Our target is an anti-sigma factor antagonist, with this sequence: MSFNTEERYNCVIIEFKGNVMGGPDAIELNTTLHELIDSGKKNVVVDLARVKFMNSSGLGMLIGGLTTMRNAGGDLRIANAADKIESLLIITKLITVFEHFRSLDEAVASFEKQ

Our starting binder is a nanobody, numbered sequentially rather than by an antibody scheme: QVQLQESGGGLVQPGGSLRLSCAASGFINDESISYWVRQAPEKGLEWVSTILQGSGFAFYKESVKGRFTVSRDNAKNTLYLQMNSLKPEDAAQYYCATVEPPDDEDYSDYRGQGTQVTVSS

This is the structural model for those sequences.
């Protein structure tokens, strides 16, 4: 398992255990997101606290997940991006694609007013 | 060490087209993220387009969406920016840049010296 899941009252947290690099992780994430949608869970927070590096395929995987959740009427939001990950998102302008939060608690709370 | 060299700039009339090239002189990781930025005189750097080389996803500044297309040719180790329907506000020095994922320490960020695009009637 490249990530853990934890259910909260109105969202599911997906915590990546290490670097986000795509490949088999993309298949696993896609499967997990569709299972959540099938069970009526459409709001996801991706916790990046343990992620130090991300490549092009990894970022594409997260964008694909975002698209999946938004098409289902929910959202995928990001929490705890390290400075290097945030800088990557800024220079690629993908920081405007995701709703992102400095802490997991803020990201979870963001779904309470939706 | 990787060096990026932009080319293909020049003078064009409004409504015209140019294709910018960004050739790399060394190996570029297939999982790199590449982007185009531009700078007009007395203005800051303005993001234009990004391509995720590993997945092929491409993203554009709203004002160029539908007019510009970013692409890559892996065999030639070259990134392209096809610019159609050019407007005077597109005139700028255009730079390509690449961010490579780290092998063991930190991201590598490369940027060329740029190529000038001038749009005048």
């Amino acid at each position: 398992m490249s990530f853990n899941t934890e259910e909260r009252y109105n969202c599911v947290i997906i915590e990546f255990k290490g670097n986000v690099m795509g490949g088999p992780d993309a298949i696993e994430l896609n499967t997990t997101l569709h299972e959540l949608i099938d069970s009526g869970k459409k709001n996801v927070v991706v916790d990046l606290a343990r992620v130090k590096f991300m490549n092009s395929s990894g970022l594409g995987m997260l964008i694909g997940g975002l698209t999946t959740m938004r098409n289902a009427g929910g959202d995928l939001r990001i929490a705890n991006a390290a400075d290097k990950i945030e800088s990557l998102l800024i220079i690629t302008k993908l920081i405007t694609v995701f709703e992102h939060f400095r802490s997991l608690d803020e990201a979870v709370a963001s779904f309470e007013k939706q | 060490q990787v060096q990026l060299q932009e080319s293909g700039g020049g003078l064009v009339q409004p409504g015209g087209s140019l294709r910018l090239s960004c050739a790399a002189s060394g190996f570029i990781n297939d999982e790199s993220i590449s982007y185009w930025v531009r700078q007009a005189p007395e203005k800051g750097l303005e993001w234009v387009s990004t391509i995720l080389q590993g997945s092929g996803f491409a993203f554009y500044k709203e004002s160029v969406k539908g007019r510009f297309t970013v692409s890559r040719d892996n065999a030639k180790n070259t990134l392209y920016l096809q610019m159609n329907s050019l407007k005077p506000e597109d005139a700028a020095q255009y730079y390509c840049a690449t961010v490579e994922p780290p092998d063991d320490e930190d991201y590598s960020d490369y940027r060329g010296q740029g190529t000038q695009v001038t749009v005048s009637s």

Every structure and every effect on binding here is a computer prediction, not a measurement.

In the first trial, grafting S55V onto the starting design improves its predicted grip on the target. This CDR2 serine only grazes target S56, S57 and G60, whereas valine rests against the latter two. Its branched, nonpolar side chain probably fits that helix surface more closely. The variant becomes our baseline, the best design so far.

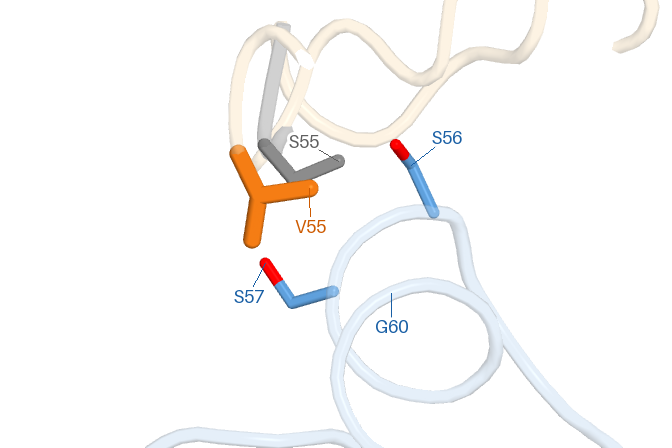
S55V, with the old side chain in gray, the new one in orange, and target S56, S57 and G60 in blue. Only one of the repeated predictions is pictured each time, with dashes for its possible hydrogen bonds; the text counts only contacts that most of the models share.

Now, when it comes to E31Q with L52Q, predicted binding gets far worse. In the baseline, E31 in CDR1 hydrogen-bonds to target S56 and S57, while L52 in CDR2 lies against target L59. The variant cannot be placed reliably, so its contacts are unknown. Removing a charge or making a hydrophobic contact polar could each be costly, and we keep neither mutation.

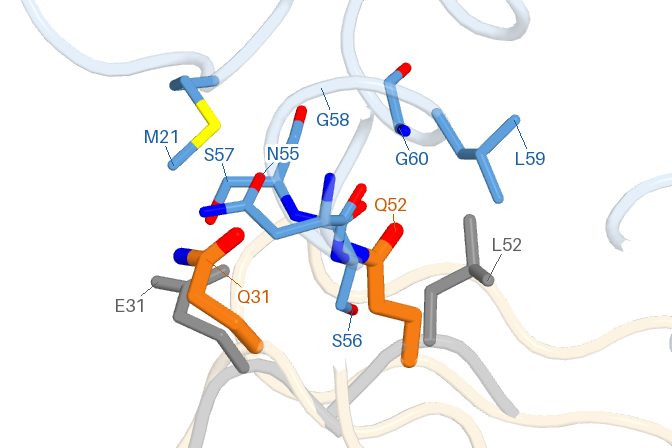
E31Q and L52Q laid onto the baseline's pose, near target N55, S56, S57 and L59.

Under F57R, computed affinity goes up. The CDR2 phenylalanine sits against target G60 and I63, while arginine only brushes I63, G64 and T67. Elsewhere, binder V99 gains contact with target L88, but these contacts don't clearly explain the improvement. We carry R57 forward.

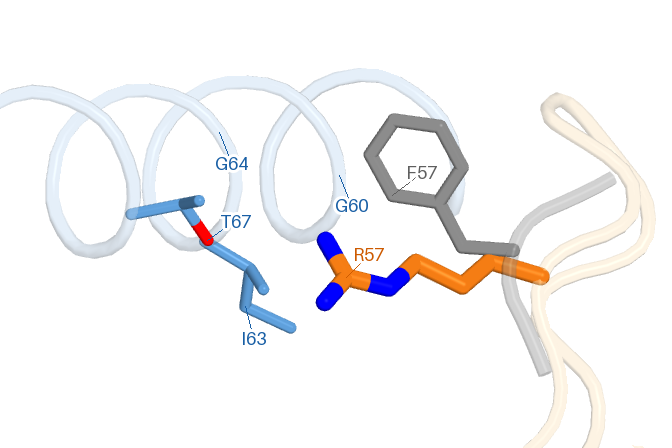
F57R beside target G60, I63, G64 and T67.

Set against the baseline, the variant pairing R57F with D109L is predicted to bind better. The restored phenylalanine meets target I63 again. In CDR3, D109 skims target I91, and its replacement finds no steady partner. Target S56 gains a hydrogen bond from binder E31 and loses one from binder Q53. We keep both mutations. Only D109L separates this design from the lower-ranked S55V design, so the leucine appears to help, though no direct contact tells us why.

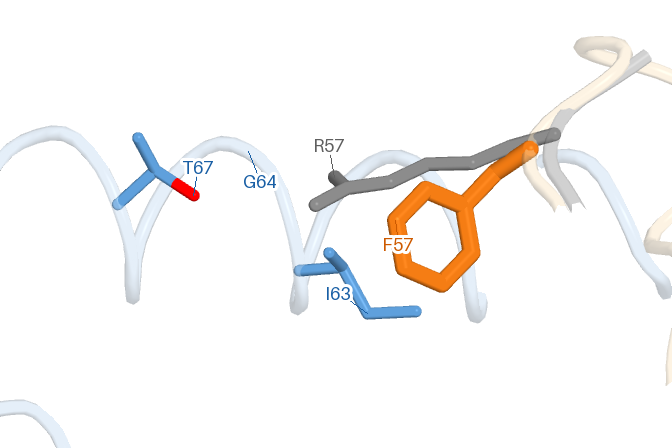
R57F beside target I63, G64 and T67.

Grafting L52V and E105F onto the baseline greatly loosens its modelled grip. The shorter valine still reaches target S56 and L94, but no longer L59. In CDR3, position 105 trades a faint contact with target F53 for a backbone hydrogen bond to K84. Losing the hydrophobic contact with target L59 is a plausible cause, but this trial cannot separate the mutations, and both are dropped.

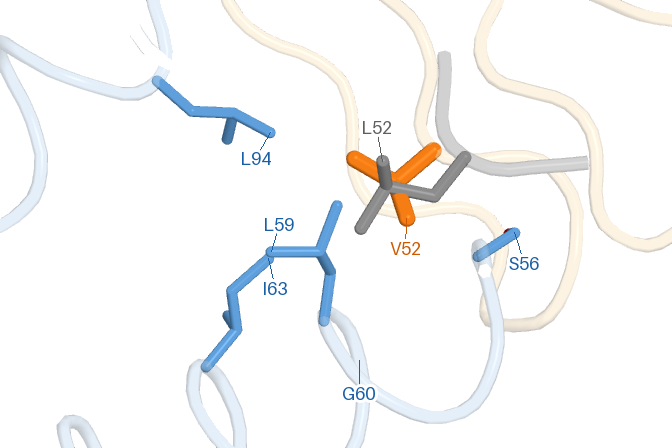
L52V among target S56, L59, I63 and L94.

When it comes to Y107Q, predicted binding gets much worse. This CDR3 tyrosine lies against target F53, K84 and L88 and hydrogen-bonds to the backbone of M54. Glutamine hardly reaches M54 and L88. The site seems to suit a broad ring with a polar tip, so Y107 stays.

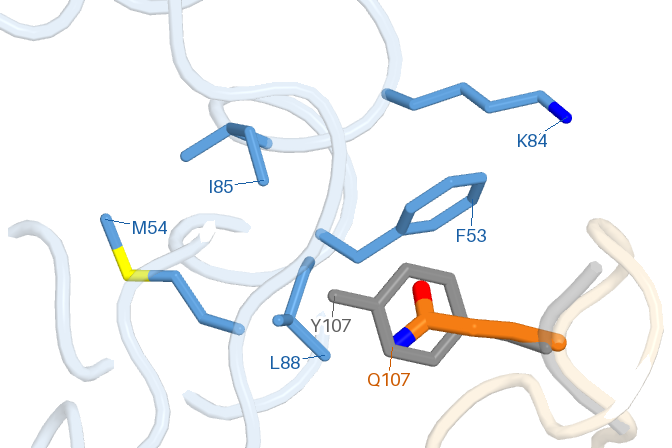
Y107Q among target F53, M54, K84 and L88.

Under P101Y, expected affinity goes down sharply. The CDR3 proline rests on target N55. Tyrosine keeps that contact and adds target F53, but binder I33 loses touch with target L59. Proline restricts the backbone, and the loop shape it supports may matter more than extra contact area. We keep P101.

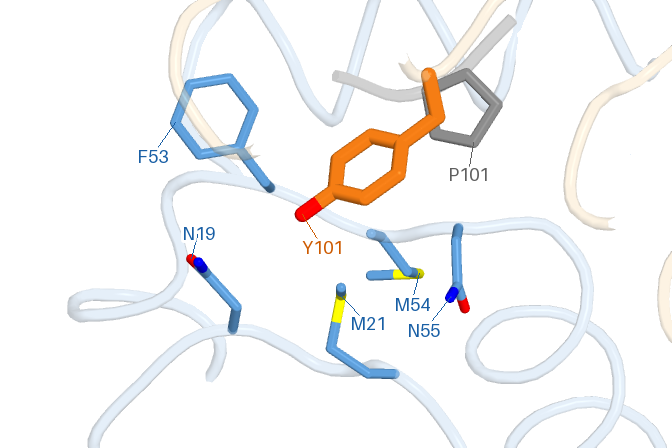
P101Y near target F53, M54 and N55.

The S32N variant is compared with the baseline, and its computed binding is inferior. Either side chain at this CDR1 position scarcely meets target S56. Around it, some contacts form, while others disappear, including a hydrogen bond from binder E31 to target S56 and the packing of binder V55 against target S57. The cost is probably indirect, and S32 stays.

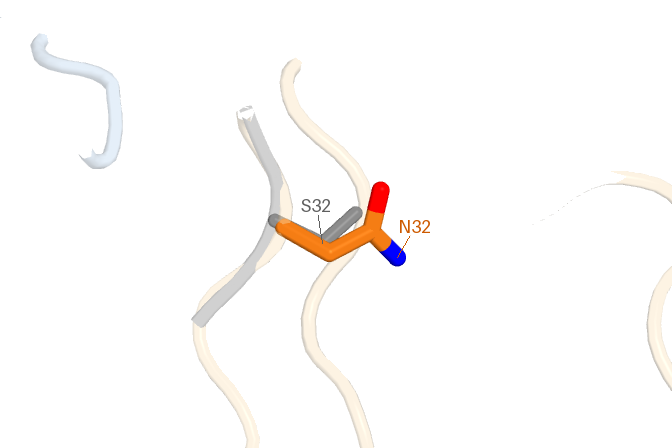
S32N, with no target residue close enough to be drawn.

Grafting E31S onto the baseline weakens its predicted grip by a wide margin. Serine keeps the contact with target N55 and the backbone-to-backbone hydrogen bond with S56, but loses glutamate's other bonds to S56 and S57. Those target serines begin a helix, where exposed backbone NH groups generally welcome a negative charge. Serine likely lacks both the reach and the charge, so we retain E31.

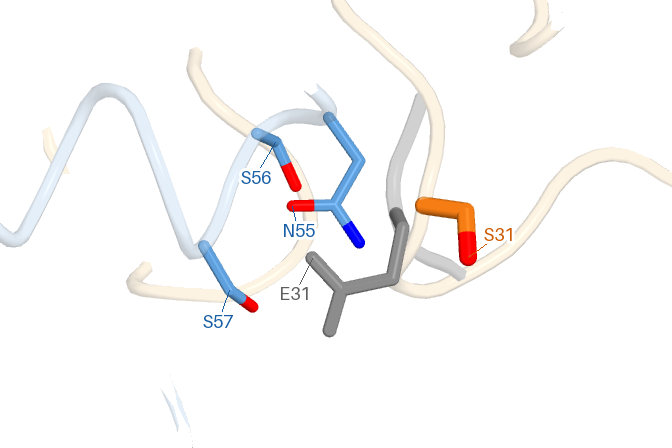
E31S beside target N55, S56 and S57.

Now, with G54S, modelled binding gets better. Glycine in CDR2 offers only a backbone hydrogen bond to target S56. Serine preserves it and adds bonds to target S56 and S57, including the backbone of S57. Nearby, binder Q53 regains its bond to target S56, though binder V55 slips off target S57. A small hydroxyl seems well matched to this polar spot, and S54 joins the baseline.

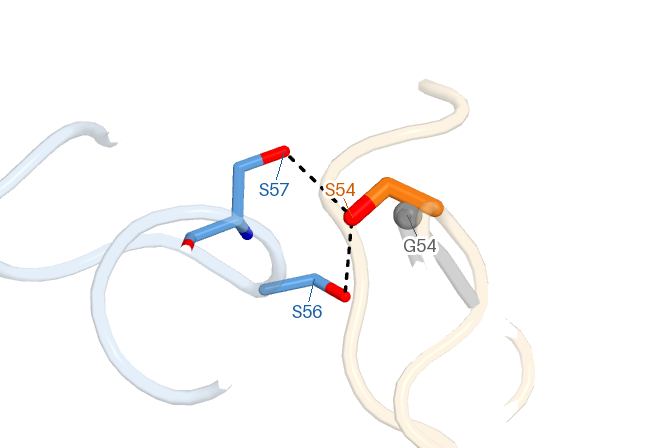
G54S beside target S56 and S57.

Under F57Q, predicted affinity holds about steady. The ring's contact with target G60 gives way to a light touch on I63, while binder L52 picks up target S56. As the arginine trial also suggests, this position doesn't appear to need an aromatic ring. With no clear gain, F57 stays.

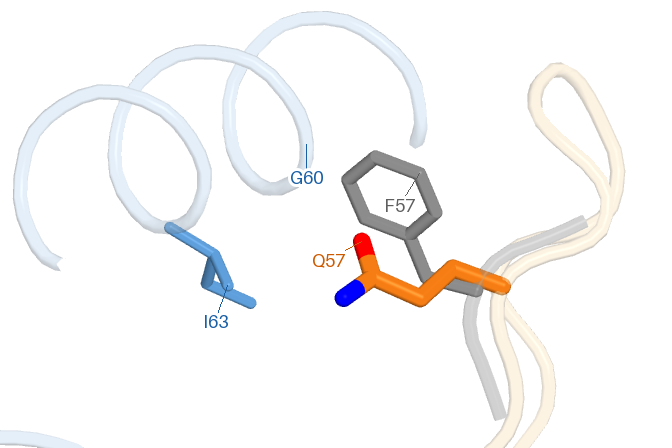
F57Q near target G60 and I63.

Set against the baseline, the P101L variant has far inferior computed binding. Leucine keeps proline's contact with target N55 and adds L88, but binder I33 comes away from target L59, and binder D106 stops packing against target K84. Both replacements for P101 add a contact yet fare badly, which again points to loop shape. The proline remains.

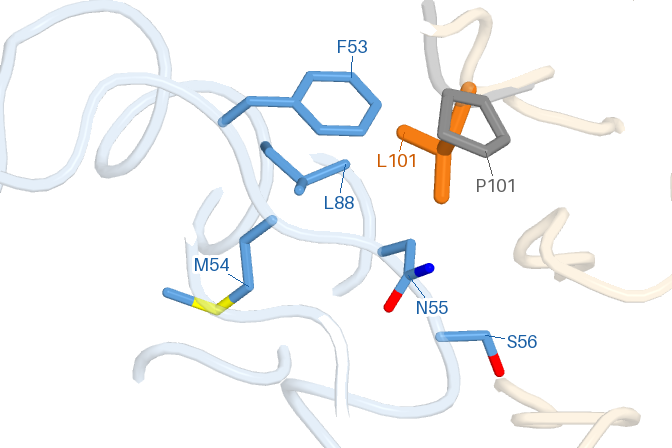
P101L among target F53, N55, S56 and L88.

Grafting I33L onto the baseline loosens its expected grip a great deal. This CDR1 isoleucine spans target S56, L59, L88 and T92, whereas leucine holds only L59 and T92. Binder W47, T50 and F57 lose contacts too. The two side chains are equal in size, so the position of the branch is probably what matters. We keep I33.

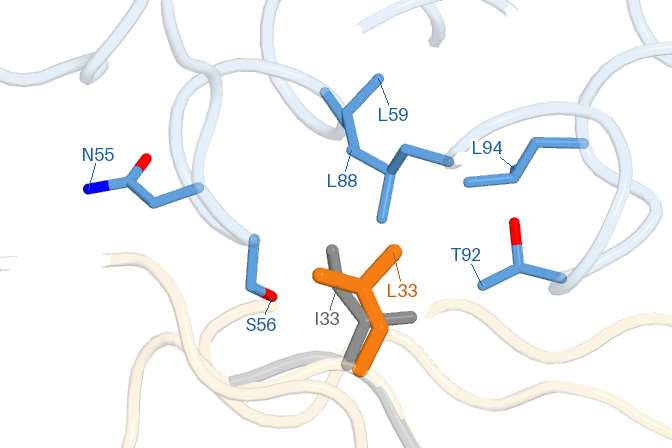
I33L among target S56, L59, L88 and T92.

When it comes to F59L, predicted binding stays about where it was. The CDR2 phenylalanine covers target I63, L94 and V97, and leucine keeps the latter two while exchanging I63 for K93. This largely nonpolar patch seems to accept either hydrophobic shape. The baseline is unchanged.

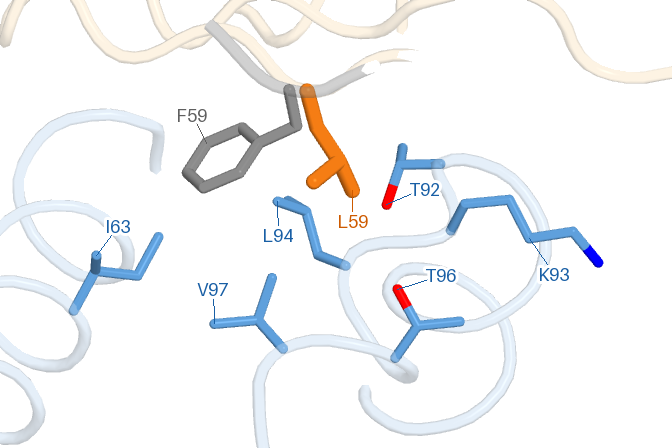
F59L near target I63, K93, L94 and V97.

Under Y35S together with S54L, modelled affinity drops steeply. In CDR1, the tyrosine's contact with target T92 dwindles to a graze of I91 and T92. Leucine at binder position 54 makes none of serine's hydrogen bonds to target S56 and S57, and the bonds from binder E31 rearrange. Lost packing, lost polar contacts or both could be responsible, and neither mutation is kept.

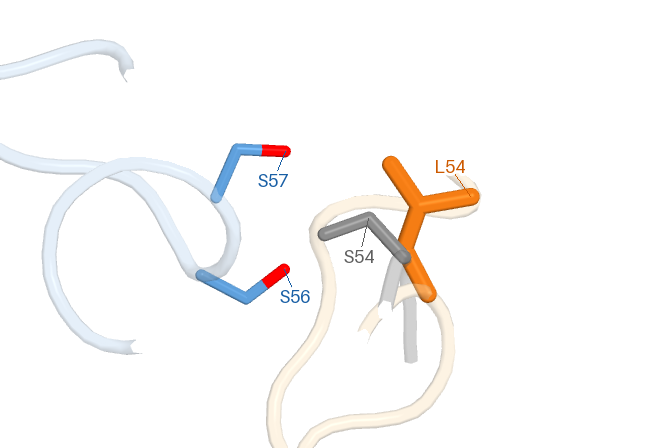
S54L beside target S56 and S57.

The Y35W variant is set against the baseline, and its predicted binding is essentially indistinguishable. The larger ring keeps target T92 and adds I91. Other contacts shift both ways: target L94, for instance, loses binder T50 but gains binder L52. The gains and losses may cancel, and Y35 stays.

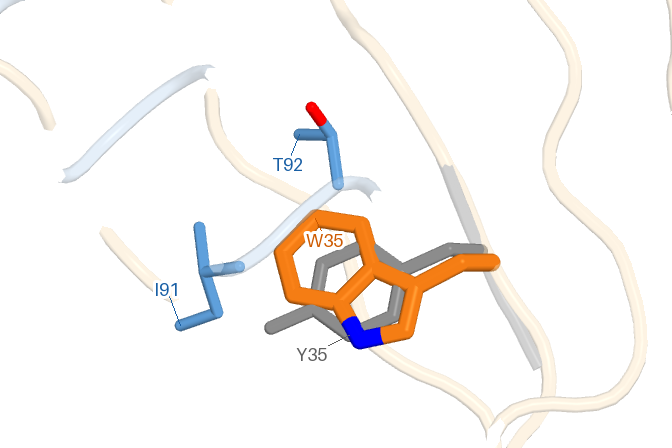
Y35W beside target I91 and T92.

The best design overall therefore carries G54S, S55V and D109L, with position 57 back at phenylalanine. It is predicted to bind far better than the start, and its interface is modelled with confidence.

Here is its sequence: QVQLQESGGGLVQPGGSLRLSCAASGFINDESISYWVRQAPEKGLEWVSTILQSVGFAFYKESVKGRFTVSRDNAKNTLYLQMNSLKPEDAAQYYCATVEPPDDEDYSLYRGQGTQVTVSS

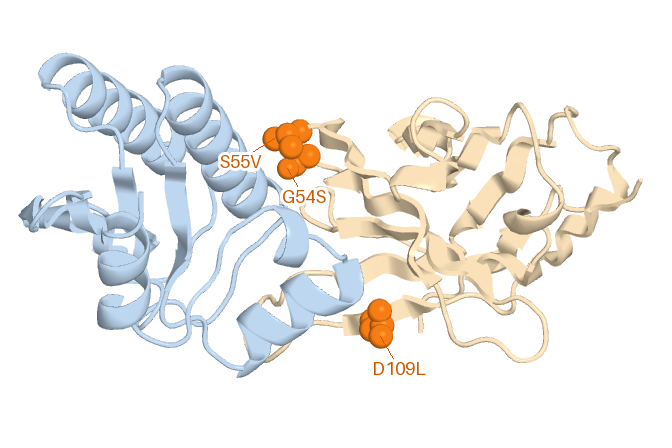
The whole final complex, with the target in pale blue, the binder in pale orange, and the side chains that differ from the start as orange spheres.

So what does this target want from a binder? Around target S56 and S57, the predictions favor hydrogen-bonding partners, namely glutamate at binder position 31 and serine at 54, with valine alongside at 55. Against target L59, L88 and T92, they favor a close hydrophobic fit from binder I33, probably supported by L52. In CDR3, they favor proline at 101 and tyrosine at 107, which both covers target F53 and L88 and bonds to the backbone of M54. Leucine at binder position 109 also seems useful, for unclear reasons. Binder D106 forms a salt bridge with target K84, though no trial tests its importance.

The predictions leave more freedom elsewhere on the binder: position 57 tolerates aromatic, charged or polar side chains, 59 takes phenylalanine or leucine, and 35 takes tyrosine or tryptophan. They argue against shortening E31, enlarging S32 to asparagine, moving the branch of I33, removing the ring of Y107, or trading P101 for a bulkier residue, even one that touches more of the target.